The target was a bacterial protein of the DUF2017 family, or possibly one domain of it. The binding site lay mainly on helices, mixing hydrophobic and charged side chains, with a strand and loops at its edge.

Target sequence: MFIAVRRRDNEDFVLEMSPPLFQFLHLLPDRLREVLDSPDFTSRALQRLFPPAYSDPDRETEYRQLIAGDLLAQRMAKIEAFEQILARGEIAELGARIVVPASQFDATLSFLNDLRVVLAEELEIEDEDWEARLQPNDPRADQILMLHLLGSLEQGLLEATGMVDFEIDPDDVSR

The starting design was a 63-residue minibinder that met the site with its first and third helices: MISLREETELSKRLIEEYKRFLETGDSDELEEQMDYVEEKVPDDPDFRFLVRFFRRMIEMKRR

Predicted structure:
């Protein structure tokens, strides 16, 4: 599974992938919405994303009520932005192509990171070497594959920002 | 080997049937479409990923 990421001269990002992978990406916005709308997970996610600010329980409750609506709205806005990016995706000569405008780069990374945090919480990942212990029949295999996809997207976008401008041919790397 | 148009159509149908399964709880049409995809493109790793993911989601709903 590969998603190729390149940066255009106008600084927009072009993502290229197979049609089945492109269609799978269309499930990600609703997955994050579903998690954010879950009463039990919303409480845990909000606690992880926004640690307690006050030791006084009454002030903490008031604080959380005031900011929860605004922060949820910001999360929903980035989900909607990612949906619009997908909706403009096209079948091109070599597969599906998605353009992430430069102005939406930070929101796109934030969306991917939020979903990765949510999935990692659901998987109860304990250490950095969890992938090495993955078994073929692990009941969590589908969520783990989704984490890999999200990580590849995020890594591709970050590499395309120009920290490493070299196009690296796999054969050239081995030299 | 199938064309890019065929890949696009197969993947769109899979996603549409998966969304219908999420809305209705009925997996029959999704399972038929997955079987068709496995017959049509048995060696495509990206279609294998989709089918594997959807089978897991069906199994999780039955618990």
């Amino acid at each position: 599974m590969f998603i190729a990421v390149r940066r255009r001269d106008n600084e927009d990002f072009v993502l290229e992938m197979s049609p089945p992978l492109f269609q799978f990406l269309h499930l990600l916005p609703d997955r994050l919405r579903e998690v954010l709308d879950s009463p039990d997970f919303t409480s845990r996610a909000l606690q992880r994303l926004f640690p307690p600010a006050y030791s006084d329980p009454d002030r903490e409750t008031e604080y959380r009520q005031l900011i929860a609506g605004d922060l949820l709205a910001q999360r929903m806005a980035k989900i909607e932005a990612f949906e619009q990016i997908l909706a403009r995706g096209e079948i091109a000569e070599l597969g599906a192509r998605i353009v992430v405008p430069a102005s939406q780069f930070d929101a796109t990374l934030s969306f991917l990171n939020d979903l990765r945090v949510v999935l990692a919480e659901e998987l109860e990942i304990e250490d950095e070497d969890w992938e090495a212990r993955l078994q073929p029949n692990d009941p969590r295999a589908d969520q783990i594959l989704m984490l890999h996809l999200l990580g590849s997207l995020e890594q591709g976008l970050l590499e395309a920002t120009g920290m490493v401008d070299f196009e690296i041919d796999p054969d050239d790397v081995s030299r | 080997m199938i064309s890019l148009r065929e890949e696009t159509e197969l993947s769109k149908r899979l996603i549409e049937e998966y969304k219908r399964f999420l809305e209705t709880g009925d997996s029959d049409e999704l399972e038929e479409q997955m079987d068709y995809v496995e017959e049509k493109v048995p060696d495509d790793p990206d279609f294998r990923f989709l089918v594997r993911f959807f089978r897991r989601m069906i199994e999780m709903k039955r618990r």

All structures and outcomes here were computed, and none was tested experimentally. Each mutant was built on the best design so far, called the template. Replaced residues belong to the binder, and the residues they touch belong to the target.

## Mutant 1

L4E, E7Q and K12Y changed the first helix, where Leu4 lay against the target's Pro19, Ile91, Glu93 and Gly95, Glu7 against Pro19, and Lys12 against Gln23. The mutant was predicted to stick far worse than the template. Gln7 kept Pro19, Tyr12 hardly reached Gln23, and Glu4 retained only Glu93, probably trading hydrophobic packing for charge repulsion.

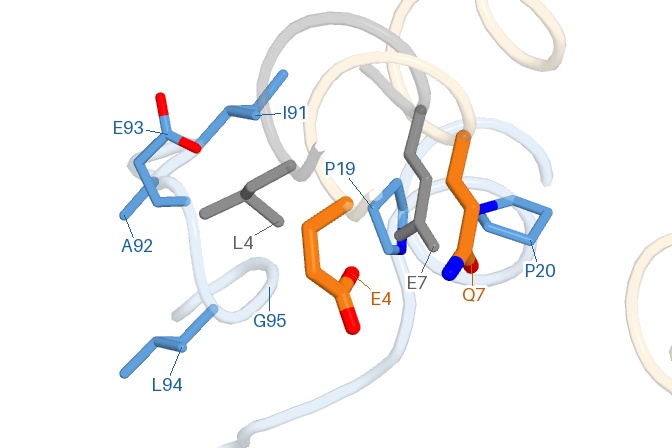
L4E and E7Q near Pro19, Ile91 and Glu93, with old side chains gray, new ones orange and target residues blue. Throughout, dashed lines are the polar contacts of just the one model drawn; only those that persist from model to model count as bonds in the text.

## Mutant 2

E7Q, T8E and F47L replaced residues touching the target's Pro19, Ile91 and Pro20, respectively. Per the model, they probably impaired recognition. Those contacts survived and Gln7 added Pro20, so the contacts alone did not explain the decline.

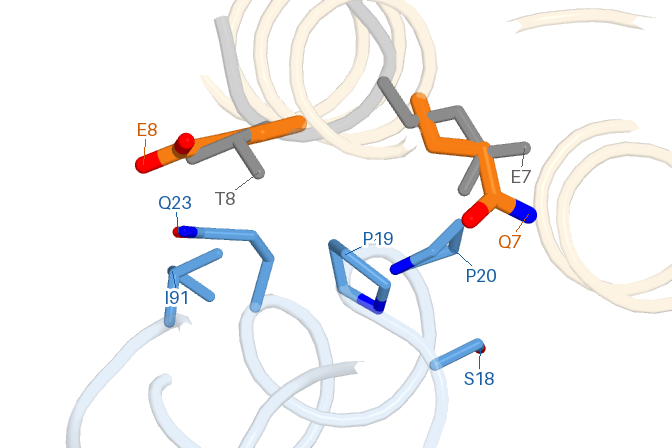
E7Q and T8E near Pro19, Pro20 and Ile91.

## Mutant 3

S11A, F47Q and F53Y came next. Ser11 had touched the target's Pro20 and Gln23, Phe47 its Pro20, and Phe53 its Phe24, Asp142 and Met146. The predicted grip loosened. All those partners remained, and the binder's Glu7 gained Pro20. Added polarity at 47 and 53 may have suited the hydrophobic surface poorly.

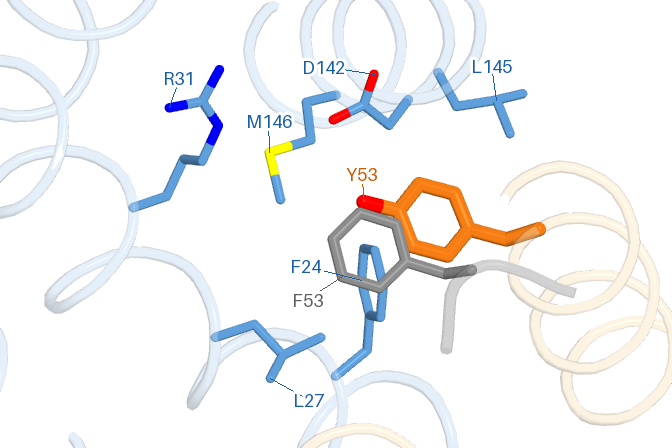
F53Y near Phe24, Asp142 and Met146.

## Mutant 4

S11A, F47I and F53H revisited those positions, facing the target's Pro20, Gln23 and the patch around Phe24. Think of this set as a large predicted downgrade. No reliable bound arrangement emerged. Histidine, smaller and more polar than phenylalanine, may have covered the patch badly.

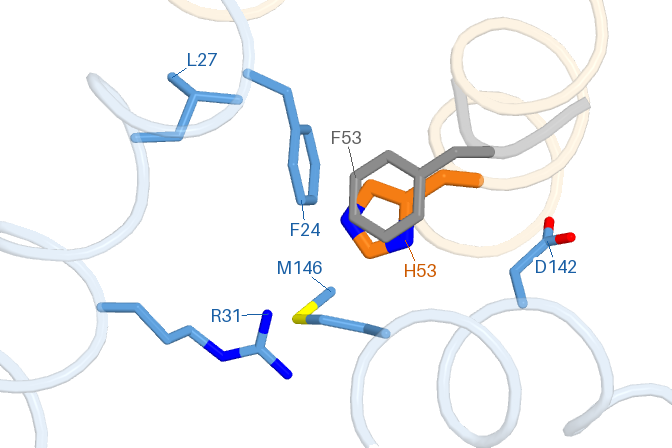
F53H near Phe24, Asp142 and Met146.

## Mutant 5

F47Q, F49G and L50E altered the third helix. Phe47 had touched the target's Pro20, Phe49 its Met1, Phe24 and Leu145, and Leu50 its Pro20 and Phe24. Basically, predicted binding fell steeply, and the binder could not be placed confidently. Removing so much hydrophobic surface was a likely cause, and glycine also destabilizes helices.

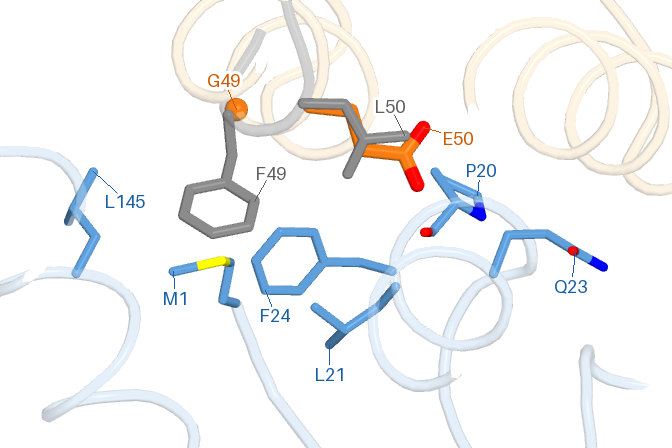
F49G and L50E, laid onto the template's pose, near Pro20, Phe24 and Leu145.

## Mutant 6

F47N, F49E and R56Q replaced those same phenylalanines, beside the target's Pro20 and Phe24, and an arginine resting on Pro139 and Asp142. The mutant badly underperformed the template in the prediction, with no dependable placement. Burying glutamate among Phe49's hydrophobic partners would probably be costly.

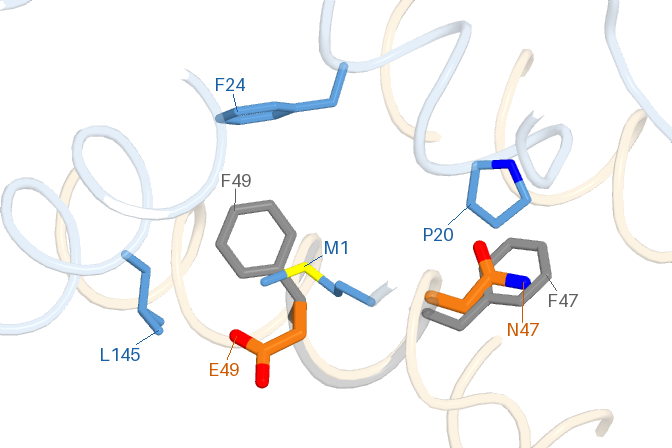
F49E and F47N, laid onto the template's pose, near Met1, Pro20, Phe24 and Leu145.

## Mutant 7

Y18F joined F47Q and F53Y. Tyr18 had leaned on the target's Leu27, with the phenylalanines by Pro20 and Phe24. This binder was expected to stick far worse, and its position was uncertain. Mutant 3 shared the latter two replacements and suffered less, suggesting that Tyr18's hydroxyl, or that mutant's Ala11, mattered.

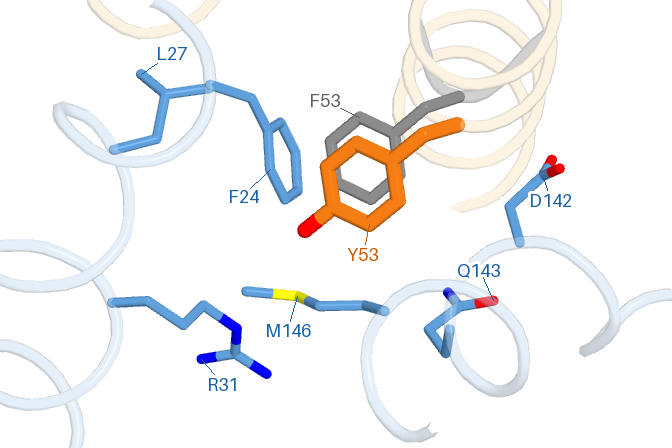
F53Y near Phe24, Leu27 and Met146.

## Mutant 8

I15M, L50Y and R52W followed. Ile15 had touched the target's Gln23 and Leu27, and Leu50 its Pro20 and Phe24, while Arg52 grazed Ala141 and Leu145. Per the model, recognition probably suffered severely. No convincing complex formed, perhaps because the new rings crowded the interface.

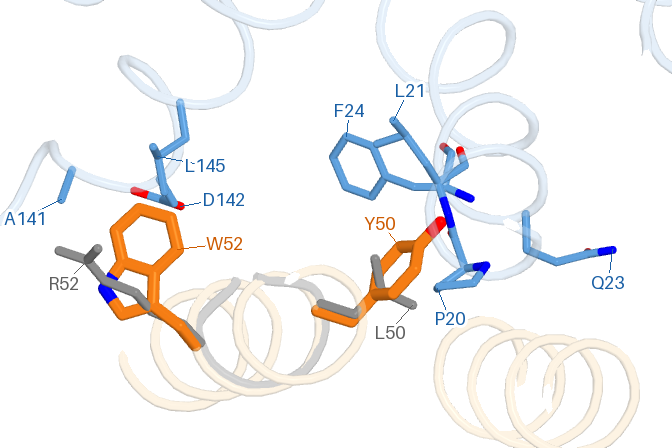
R52W and L50Y, laid onto the template's pose, near Pro20, Phe24 and Leu145.

## Mutant 9

K12E, V51I and M60R were tried together. Lys12 had touched the target's Gln23, Val51 had no lasting partner, and Met60 brushed Asp142 and Gln143. The predicted grip tightened, and this became the template.

Glu12 only skimmed Gln23, Ile51 stayed clear, and the binder's Ser11 gained Pro19. Arg60 formed a salt bridge with Asp142, which may have helped despite the like charge of the target's nearby Arg31.

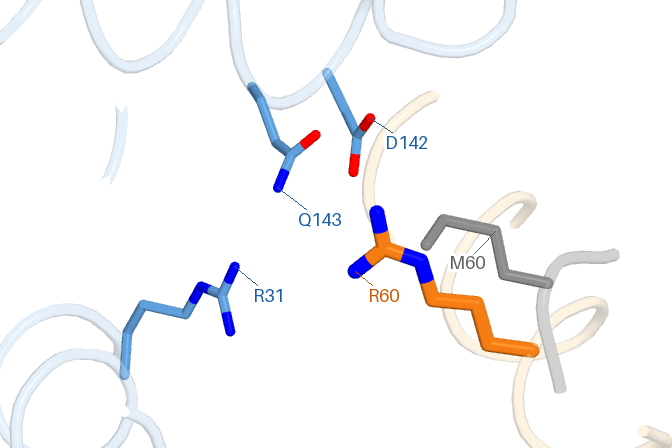
M60R near Arg31, Asp142 and Gln143.

## Mutant 10

L4Q, F47Q and R60N replaced the leucine by the target's Pro19 and Ile91, the ring on Pro20, and the arginine paired with Asp142. They amounted to a major predicted downgrade, leaving no trustworthy arrangement. Neutral amides could presumably supply neither the hydrophobic packing nor the salt bridge.

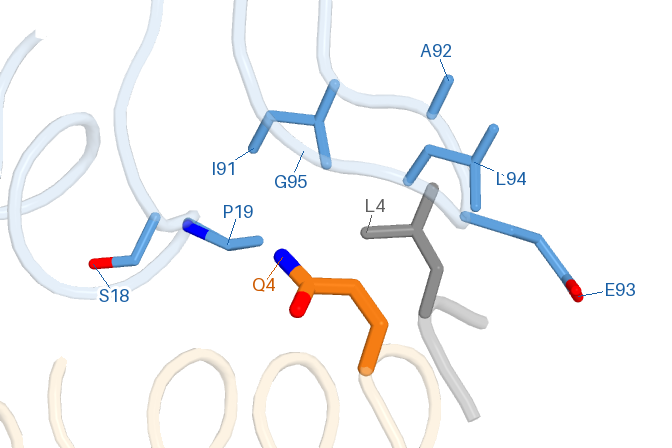
L4Q near Pro19, Ile91 and Glu93.

## Mutant 11

E12L, F49E and R60H came next. Glu12 had skimmed the target's Gln23, Phe49 nestled among Met1, Leu21, Phe24 and Leu145, and Arg60 paired with Asp142. Predicted binding was pushed sharply downward, with no settled placement. As in mutant 6, charge at 49 was a plausible culprit.

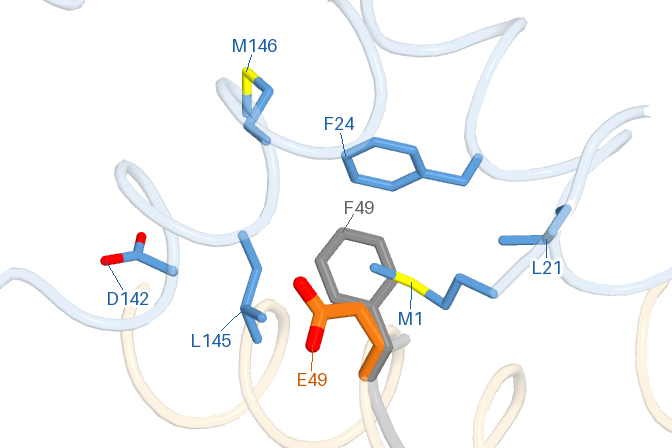
F49E, laid onto the template's pose, near Met1, Leu21, Phe24 and Leu145.

## Mutant 12

L50F and R56Y introduced two rings. Leu50 had touched the target's Pro20 and Phe24, while Arg56 hydrogen-bonded to Pro139's backbone and rested on Asp142. The mutant fell far short of the template in the model and could not be positioned reliably. Position 50 may have lacked room, and tyrosine could hardly mimic arginine's charged tip.

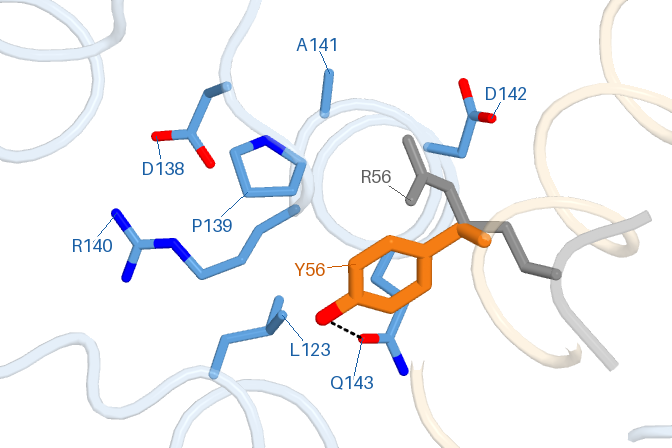
R56Y near Pro139, Asp142 and Gln143.

## Mutant 13

S11D, R56G and R60K changed the serine against the target's Pro19 and Pro20 and both arginines near Asp142. The binder was predicted to stick much worse, without a clear bound position. Aspartate may have fitted poorly against the prolines, and glycine could not make Arg56's side-chain hydrogen bond.

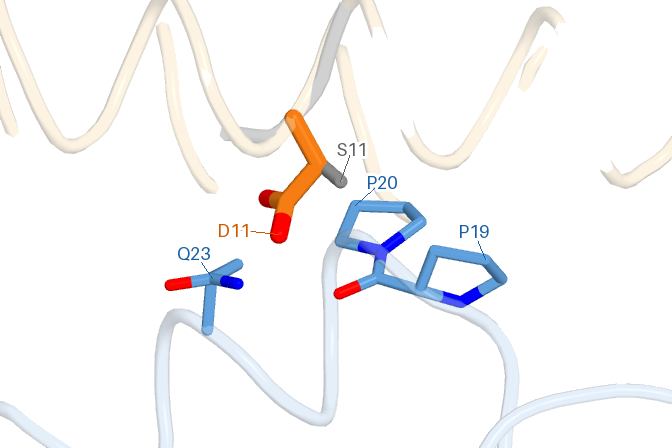
S11D, laid onto the template's pose, near Pro19, Pro20 and Gln23.

## Mutant 14

L4F, I15V and F47N replaced residues sitting by the target's Pro19 and Ile91, by Gln23 and Leu27, and on Pro20, respectively. Per the model, recognition was probably greatly impaired, and no credible complex appeared. Extra bulk at 4 or polarity at 47 could have been responsible.

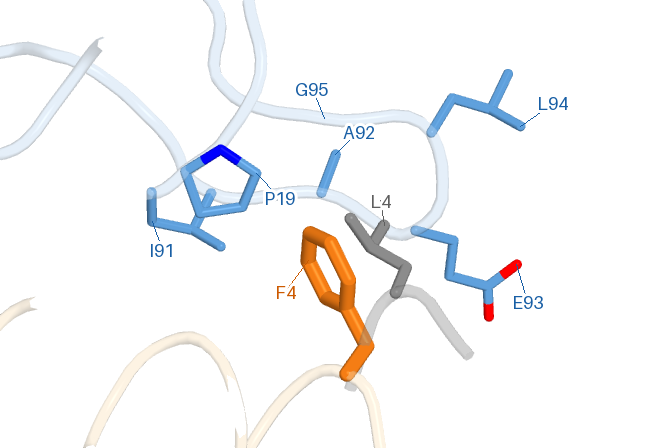
L4F near Pro19, Ile91 and Glu93.

## Mutant 15

D46E, F53W and R56E altered the third helix. Asp46 had hydrogen-bonded to the target's Ser18, Phe53 touched Phe24, Leu27 and Met146, and Arg56 lay by Pro139 and Asp142. The predicted grip loosened drastically, leaving the placement unresolved. Glu56 probably repelled Asp142, and the larger side chains at 46 and 53 may not have fitted.

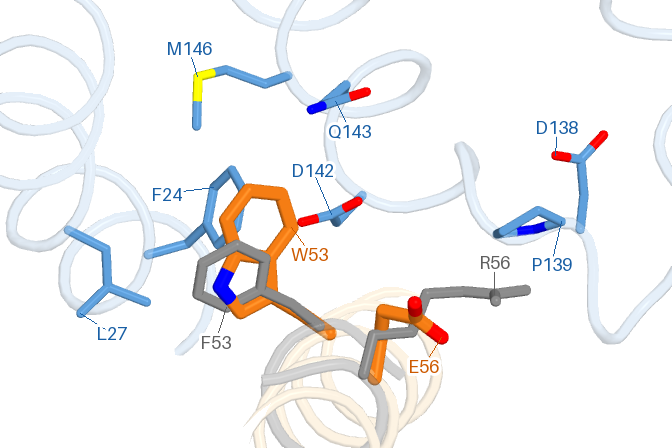
F53W and R56E near Phe24, Pro139, Asp142 and Met146.

## Mutant 16

T8V and F54L replaced residues touching the target's Ile91 and Leu27, respectively. The pair was a predicted upgrade and became the template.

Val8 reached both Pro19 and Ile91, where swapping a hydroxyl for a methyl plausibly improved hydrophobic packing. Leu54 only grazed Leu27. Elsewhere, the binder's Asp46, Phe49 and Arg52 gained the target's Met1, Met146 and Asp142, respectively, while Arg60 lost its bridge to Asp142.

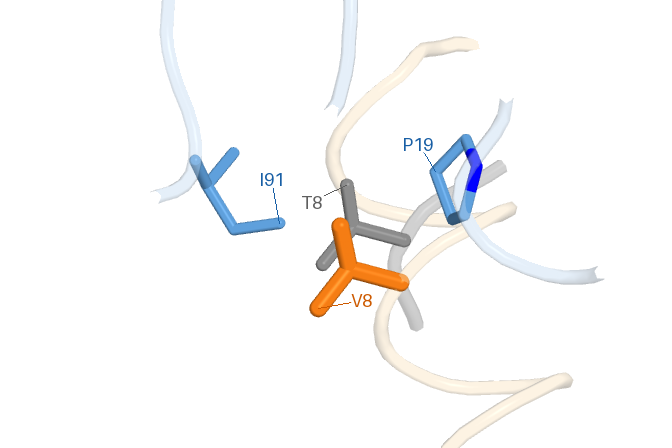
T8V near Pro19 and Ile91.

## Mutant 17

M1S and K19R changed binder residues with no persistent target contact. Basically, predicted binding went nowhere, and the template stayed. Ser1 remained free, Arg19 brushed the target's His26, and the binder's Asp46 lost its packing against Ser18. Both replacements were probably too peripheral to matter much.

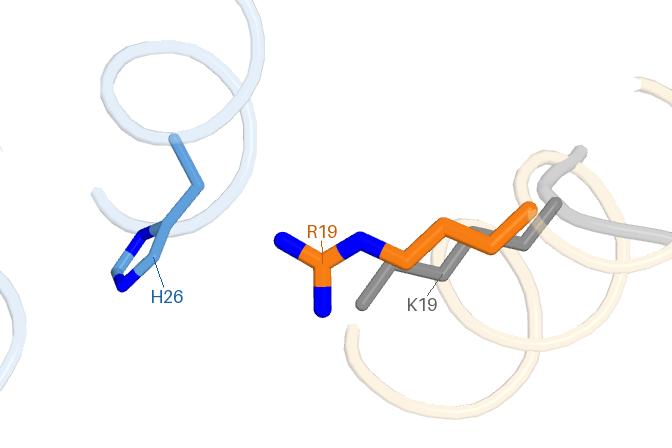
K19R near His26.

## Mutant 18

M1S was combined with I15V and R60E. The binder's Met1 had no steady partner, Ile15 touched the target's Gln23 and Leu27, and Arg60 now paired with Glu122 while remaining near Arg31. The mutant outperformed the template in the prediction, and all three replacements were kept.

Ser1 stayed free and Val15 retained both partners. Glu60 formed a salt bridge with Arg31. Turning repulsion into attraction was the likeliest benefit, though it was never tested alone.

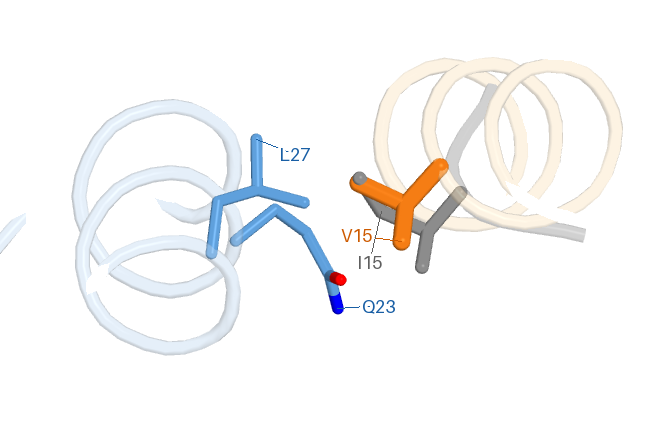
I15V near Gln23 and Leu27.

## What the predictions favored

Mutant 18 was the best design overall, with a confidently modelled interface and far better predicted binding than the start. It carried M1S, T8V, K12E, I15V, V51I, F54L and M60E: SISLREEVELSERLVEEYKRFLETGDSDELEEQMDYVEEKVPDDPDFRFLIRFLRRMIEEKRR

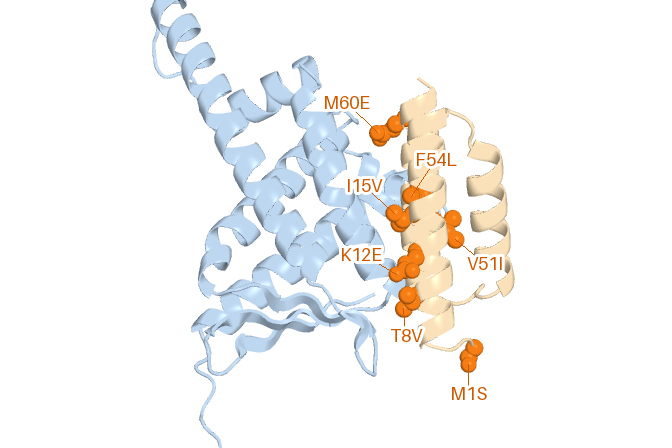
The final complex, with the target pale blue, the binder pale orange and side chains that differ from the start as orange spheres.

Replacements always came in groups, so preferences at single positions remained inferences. The predictions favored a hydrophobic center, with the binder's Phe47, Phe49, Leu50 and Phe53 covering the target's Pro20, Phe24, Leu145 and Met146. On the first helix, they favored aliphatic Leu4 and Val8 against Pro19 and Ile91, small Ser11 by the prolines, and Val15 and Tyr18 against Leu27.

Around the rim, they favored matched polar partners: the binder's Asp46 with the target's Ser18, Arg56 with Asp142, Gln143 and Pro139's backbone, Glu60 with Arg31, and Lys61 with Glu34. The changes to avoid, on these predictions, were charge or polarity in the hydrophobic center, larger rings at 4, 50 or 53, and the loss of Phe47 or Arg56.